Target, a protein tyrosine phosphatase: MRTRRKQPDVPAPDSPWSEVVPGLWMGGHEFRGRTGQLEFAVVRDEFDLVQTLLRLPGHGPDPGVEHHVWPIPDGPLDGTQLAGVIRLAEAACEALDGGRRVLVRCYHGYNRSGLVVAHALVRRSHSVEQAIRLIRSRRSPWALHNDLFVDYLRAGLSTARLLEELAE

Starting design, an 87-residue minibinder: MSERERRREIISEIAEMARGDPSREDLREIAGQIMGVFFRRKTLEEMIEFLEELIEEMERQGGDPEVIEAIKEIKEELEKKLEEKRQ

In silico complex, binder last:
Amino acid sequence: MRTRRKQPDVPAPDSPWSEVVPGLWMGGHEFRGRTGQLEFAVVRDEFDLVQTLLRLPGHGPDPGVEHHVWPIPDGPLDGTQLAGVIRLAEAACEALDGGRRVLVRCYHGYNRSGLVVAHALVRRSHSVEQAIRLIRSRRSPWALHNDLFVDYLRAGLSTARLLEELAE
Amino acid sequence: MSERERRREIISEIAEMARGDPSREDLREIAGQIMGVFFRRKTLEEMIEFLEELIEEMERQGGDPEVIEAIKEIKEELEKKLEEKRQ
């Protein structure tokens, strides 16, 4: 049994958000600017839908922007928390089908955002391994560095997709 | 509560949600609960055993046949992975 562990120190991302596939972005609240200083990533109206997995006051989006808030830890998740991840991924895919720009964010835009984005990519016909590679190449080599979430994706995501297909 | 009692509670909750005509939200919750059981670091054998018990209970309660079939497909996928590891 794997016990909960503190996250390793990882480098801050080099950008506030990164486009993984057309219209689907992942990001965080903090990034390293061009001068090497840490800056906040504050969302205003850059996206049509923002999905927030860790909310910080004052970080947006603007009041007219559609905002889904589903706080989850960067650690073990229960079944209800995972059902919400599935719901967010489905909503992201529906928004993309409508030509909308979607941001999925957590603190760095690595692990929790990666979980939702990977699910959305698999729903849109990527394999799990393709989704992981794409996230890491577009956002950061440190994206999805939480082995617990990688284990989720590899062991369980096709399970969730099969049941979602019934609802369609 | 023991681990076996918790598992029986989860199976009972899923079987109840799968009776009748489960909504889209019910199906998301069922998927999440199954993934949550897998998340607790189960071996493939334990995951398969959980799904076997779940299928039996759903069949006993008259669960939605399409949901039961989807869960059987999940079990079959895990059984293939287990056979691959044994070779």

The site is mostly helical. It takes in the target's Leu77 to Glu90, Arg123, and Leu148 to Leu166, mixing hydrophobic side chains with charged ones. The binder meets it with its second and fourth helices. All structures and binding outcomes here are computer predictions, not measurements.

## Gly36 to Glu

The binder's Gly36, in helix 2, grazes the target's Gly79 and Leu82. If Glu is introduced here, binding is predicted to weaken. The mutant has no reliable placement on the target, so the cause is unclear, and the swap is dropped.

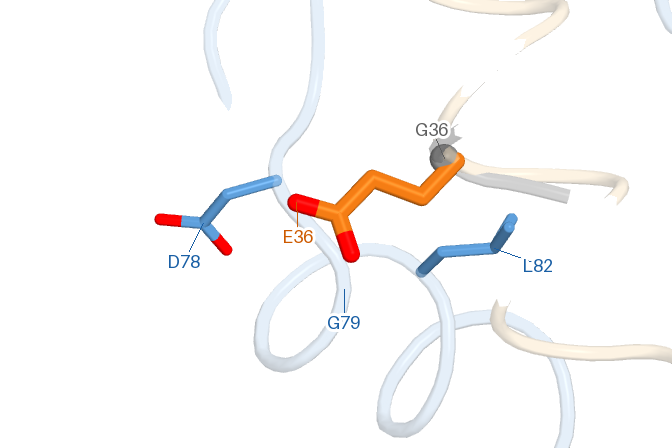
Gly36 to Glu near the target's Asp78, Gly79 and Leu82, with the old side chain gray, the new one orange and target residues blue. Throughout, dashed lines are the polar contacts of just the one model drawn; the discussion ignores those that don't recur across predictions.

## Met35 to Asn

The binder's Met35, in helix 2, rests against the target's Ile86, Gly156 and Ala160. Given Asn, the model would expect essentially unaltered binding. Asn35 hydrogen-bonds to the target's Tyr152 and Thr159, perhaps offsetting the lost hydrophobic contact. Met stays.

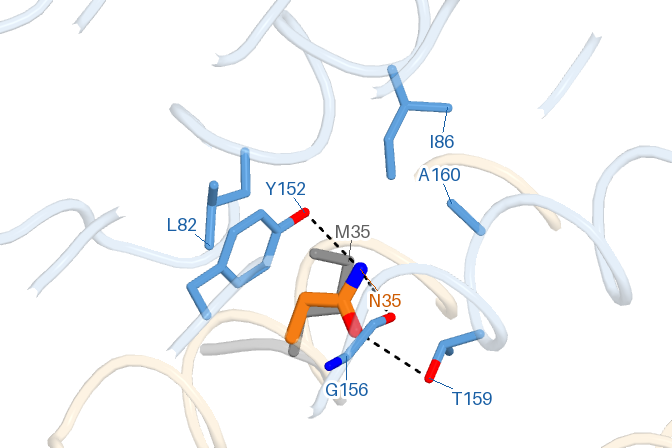
Met35 to Asn among the target's Ile86, Tyr152 and Thr159.

## Gln33 to Phe

The binder's Gln33, in helix 2, lies against the target's Gly79. Swapping it for Phe weakens predicted binding, and Gln stays. No dependable complex emerges; a rigid ring may fit poorly so near the target's backbone.

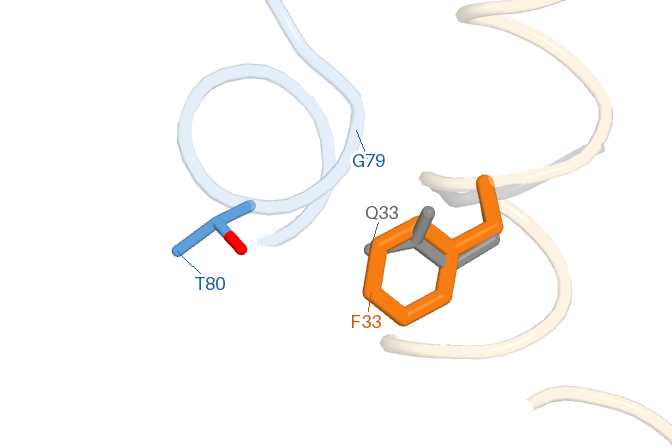
Gln33 to Phe beside the target's Gly79 and Thr80.

## Val67 to Ile

The binder's Val67, in helix 4, contacts the target's Leu166. With Ile, the modelled hold is neither tighter nor looser. Ile67 only brushes the target's Leu163 and Leu166, so its extra carbon seems to add little. Val is retained.

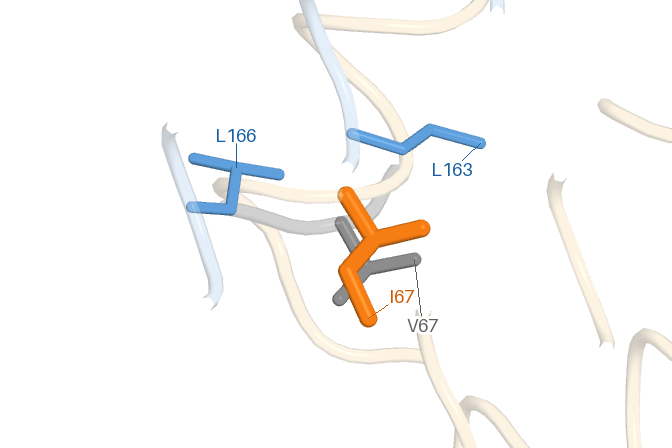
Val67 to Ile near the target's Leu163 and Leu166.

## Gly32 to Asp

The binder's Gly32, in helix 2, skims the target's Gly79, Leu82, Ala83 and Ile86. If Asp is introduced, binding is expected to weaken, so Gly stays. The mutant's position is uncertain, but this close, nonpolar surface probably offers neither room nor a partner for a carboxylate.

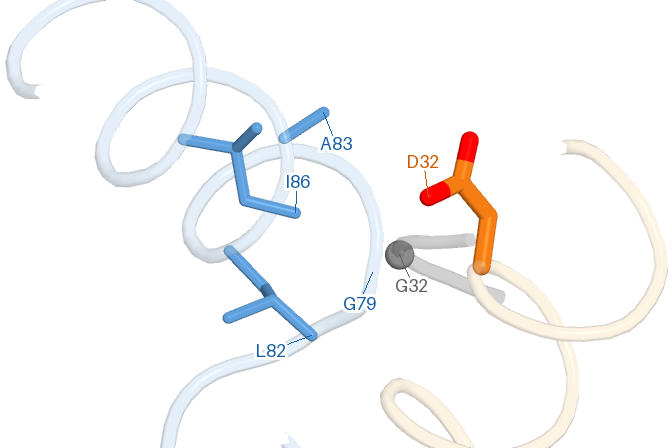
Gly32 to Asp facing the target's Gly79, Leu82, Ala83 and Ile86.

## Glu29 to Leu

The binder's Glu29, in helix 2, hydrogen-bonds to the target's Thr80. Given Leu, the model would expect improved binding, and this mutant becomes the best design so far. Leu29 merely grazes the target's Ala83, and the binder's Gln33 loses contact with the target's Gly79. These contacts do not explain the gain, though Leu's strong helix preference may help.

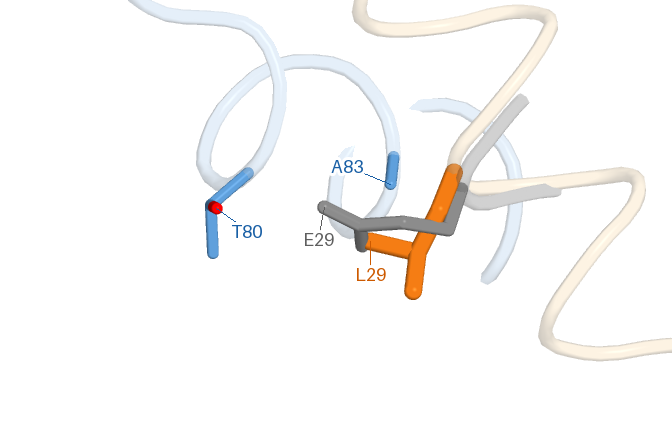
Glu29 to Leu beside the target's Thr80 and Ala83.

## Gly32 to Ala, Phe39 to Leu

Both swaps fall in the binder's helix 2. Gly32 lies close to the target's Ala83 and Ile86, while Phe39 nestles among its Pro76, Leu77, Leu82, Leu148, Phe149 and Tyr152. The pair sharply weakens predicted binding and is discarded. No credible arrangement is found. Crowding at position 32, lost packing at 39, or both could be responsible.

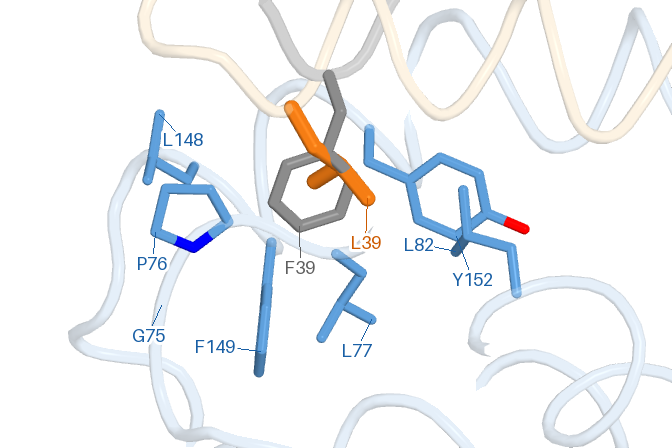
Phe39 to Leu among the target's Pro76, Leu77, Leu148 and Tyr152.

## Ala31 to Thr

The binder's Ala31, in helix 2, touches the target's Leu163. With Thr, the predicted hold is about the same. Thr31 also reaches the target's Ile86 and Ala160, but Thr suits helices less well, which may cancel the benefit. Ala stays.

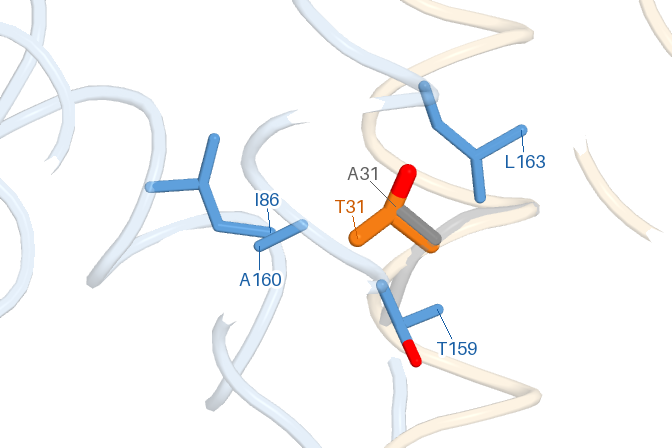
Ala31 to Thr near the target's Ile86, Ala160 and Leu163.

## Arg28 to Leu

The binder's Arg28, in helix 2, lies along the target's Ile86 and Arg87 and forms a salt bridge with its Glu90. If Leu is introduced, binding is predicted to weaken, and Arg stays. The model cannot place this mutant with confidence. Leu is hydrophobic like Arg's stem, but the missing charge probably matters.

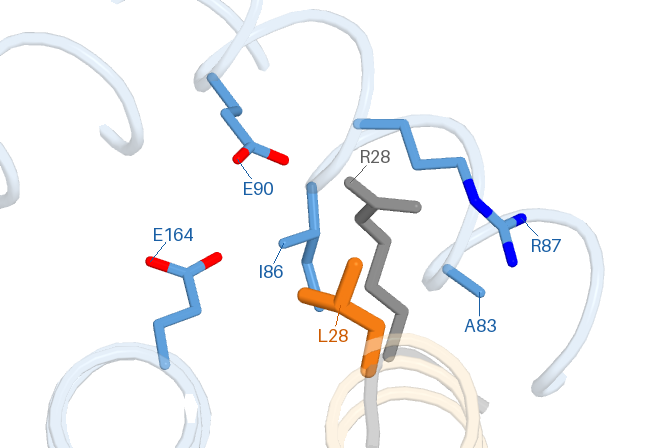
Arg28 to Leu beside the target's Ile86, Arg87 and Glu90.

## Arg28 to Gly

The same binder Arg28, paired with the target's Glu90, now becomes Gly. The model would expect greatly diminished binding, and the swap is rejected. Again no trustworthy complex forms. Gly gives up the stem as well as the charge and tends to loosen helices, which may explain the larger loss.

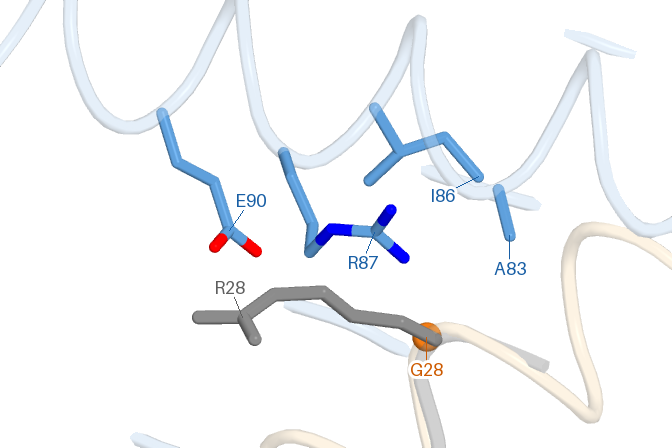
Arg28 to Gly beside the target's Ala83, Ile86, Arg87 and Glu90.

## Leu27 to Pro

The binder's Leu27, in helix 2, leans on the target's Leu166 and Ala167. Pro here greatly weakens predicted binding and is not kept. The binder finds no settled position. Lacking a backbone NH, Pro probably distorts the helix that carries most of the interface.

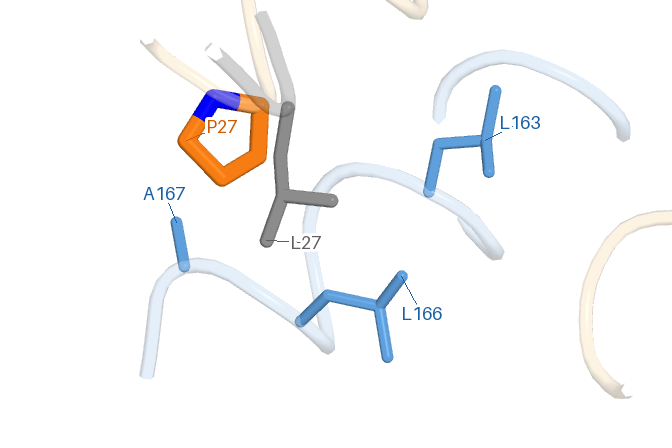
Leu27 to Pro near the target's Leu163, Leu166 and Ala167.

## Arg24 to Phe

The binder's Arg24, in helix 2, forms a salt bridge with the target's Glu90 and touches its Ala167, while sitting near its like-charged Arg123. With Phe, the modelled hold is far looser, so Arg stays. The mutant cannot be docked reliably. Losing the salt bridge apparently outweighs any relief from repulsion.

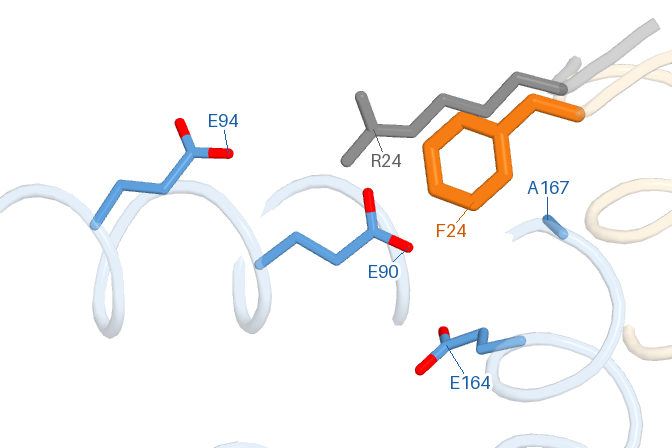
Arg24 to Phe near the target's Glu90, Glu94 and Ala167.

## Phe39 to Gln, Glu73 to Lys

The binder's Phe39 sits in the target's hydrophobic patch around Leu77, Leu148 and Tyr152, and its Glu73, in helix 4, grazes the target's Leu162. If Gln39 and Lys73 are introduced, binding is predicted to improve, making this the best design so far.

Gln39 lies against the target's Leu148, Asp151 and Tyr152, while Lys73 still only grazes Leu162. The binder's Arg28 and Leu29 now rest on the target's Ala83. Gln may suit the patch's polar rim, and Lys the target's nearby Glu165, but neither swap can be credited alone.

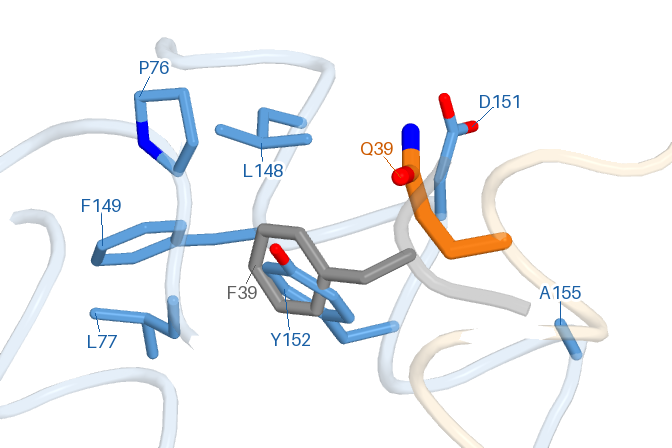
Phe39 to Gln among the target's Leu148, Asp151 and Tyr152.

## Arg28 to Val, Gln39 to Arg

The binder's Arg28 spans the target's Ala83, Ile86, Arg87 and Glu90, and its Gln39 meets the target's Leu148, Asp151 and Tyr152. Given Val28 and Arg39, the model would expect much diminished binding, and neither is kept.

The binder shifts. Arg39 forms a salt bridge with the target's Asp151, but Val28 only brushes the target's Met1 and Ala167, and the binder's Arg24 also loses its bridge to the target's Glu90. Earlier mutants make the loss of Arg28 the likelier cause, though Arg39 may contribute.

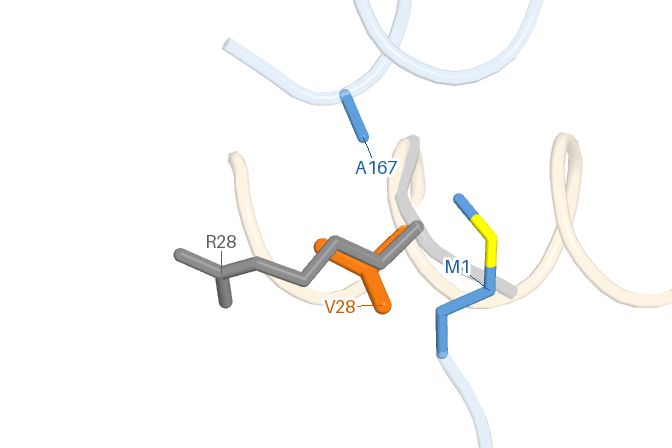
Arg28 to Val with the target's Met1 and Ala167, the old binder superimposed on the new pose.

## Phe38 to Trp

The binder's Phe38, in helix 2, covers the target's Ala155. Trp weakens predicted binding, so Phe stays. Trp38 still meets only Ala155, while the binder's Arg28 and Gln39 lose contact with the target's Ala83 and Leu148, respectively. The larger ring may nudge the helix out of place.

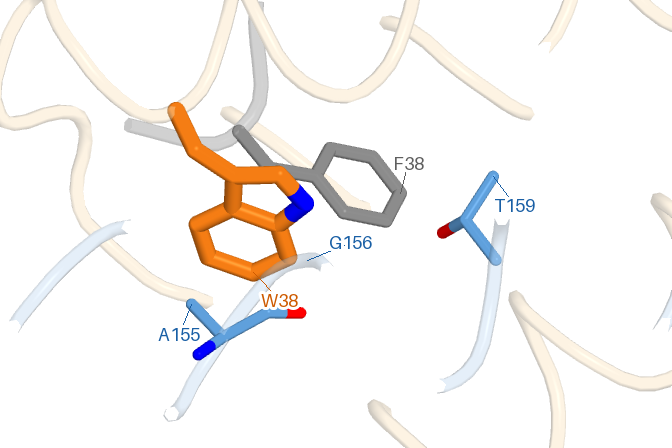
Phe38 to Trp near the target's Ala155, Gly156 and Thr159.

## Arg24 to Asn, Gln39 to His

The binder's Arg24 pairs with the target's Glu90, and its Gln39 lies by the target's Leu148, Asp151 and Tyr152. With Asn24 and His39, the predicted hold is looser, and both are dropped. Asn24 hydrogen-bonds to the backbone of the target's Glu168, and His39 to the target's Tyr152. These bonds may fail to replace the lost salt bridge, although the two swaps cannot be separated.

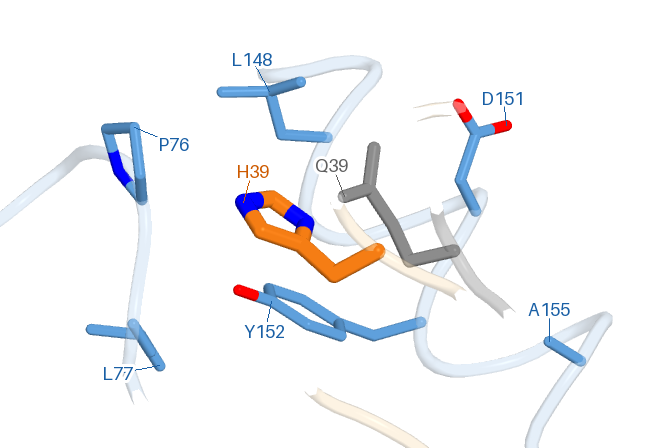
Gln39 to His among the target's Pro76, Leu148 and Tyr152.

## Gly36 to Glu, revisited

In the binder that now carries Leu29, Gln39 and Lys73, Gly36 just reaches the target's Leu82. If Glu is introduced, binding is expected to improve, and this mutant becomes the best design so far.

Glu36 lies against the target's Asp78 and hydrogen-bonds to the backbone of its Gly79. The same swap weakened predicted binding in the starting design, so context matters. Replacing Phe39, one helical turn away, may have made room, but any of the intervening swaps could be involved.

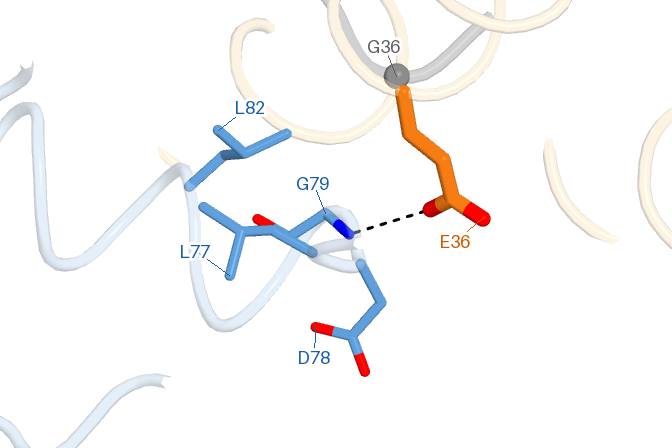
Gly36 to Glu beside the target's Asp78, Gly79 and Leu82.

## Leu27 to Lys

The binder's Leu27 rests on the target's Leu166. Given Lys, the model would expect diminished binding, and Leu stays. Lys27 contacts the target's Ala167 instead, suggesting that a flexible, charged side chain is a poor substitute for leucine packed against leucine.

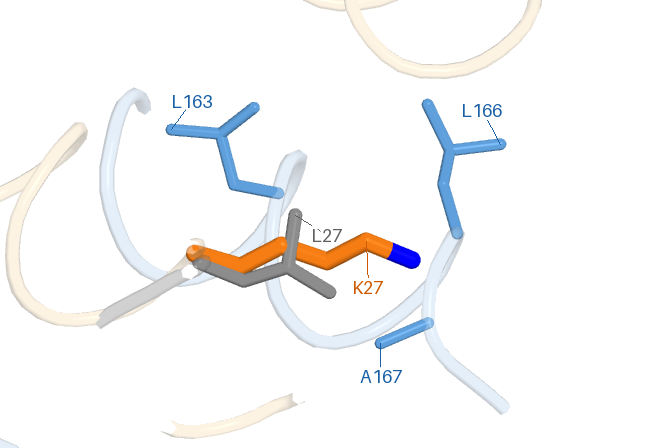
Leu27 to Lys near the target's Leu163, Leu166 and Ala167.

## What the target wants

The best design overall carries Glu29 to Leu, Gly36 to Glu, Phe39 to Gln and Glu73 to Lys. Its interface is modelled with confidence, and it is predicted to bind far better than the start.

Final design: MSERERRREIISEIAEMARGDPSREDLRLIAGQIMEVFQRRKTLEEMIEFLEELIEEMERQGGDPEVIEAIKKIKEELEKKLEEKRQ

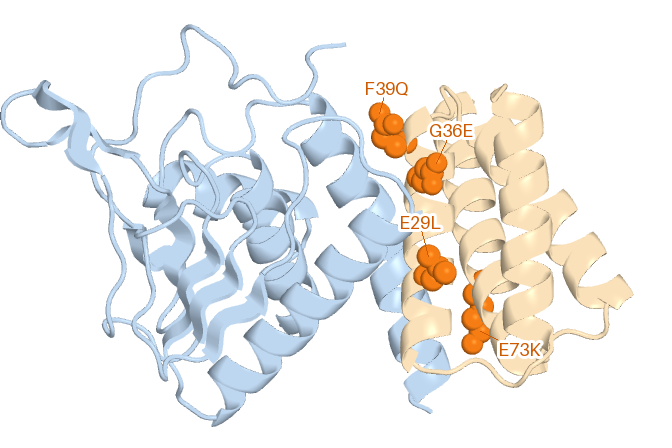
The final complex, with the target pale blue, the binder pale orange and the side chains that differ from the start as orange spheres.

The predictions favor an unbroken helix 2 with Arg24 and Arg28 both pairing with the target's Glu90; every mutant lacking either fares worse. The binder's Glu25 adds a salt bridge to the target's Arg87. In helix 4, Lys73 and Glu77 pair with the target's Glu165 and Arg161 in the final model, though neither is tested alone.

Along helix 2, the predictions favor hydrophobic Leu27 against the target's Leu166, Leu at 29, tiny Gly at 32, and Phe over Trp against the target's Ala155. Binder positions 31, 35 and 67 tolerate the alternatives tried. Gln39 suits the target's Leu148 and Tyr152 in the company of Lys73, and Glu36 helps at the target's Asp78 and Gly79 only in the later background.

The predictions argue against Pro or Lys at binder position 27, Asp at 32 and Phe at 33, and above all against giving up the arginines that meet the target's Glu90.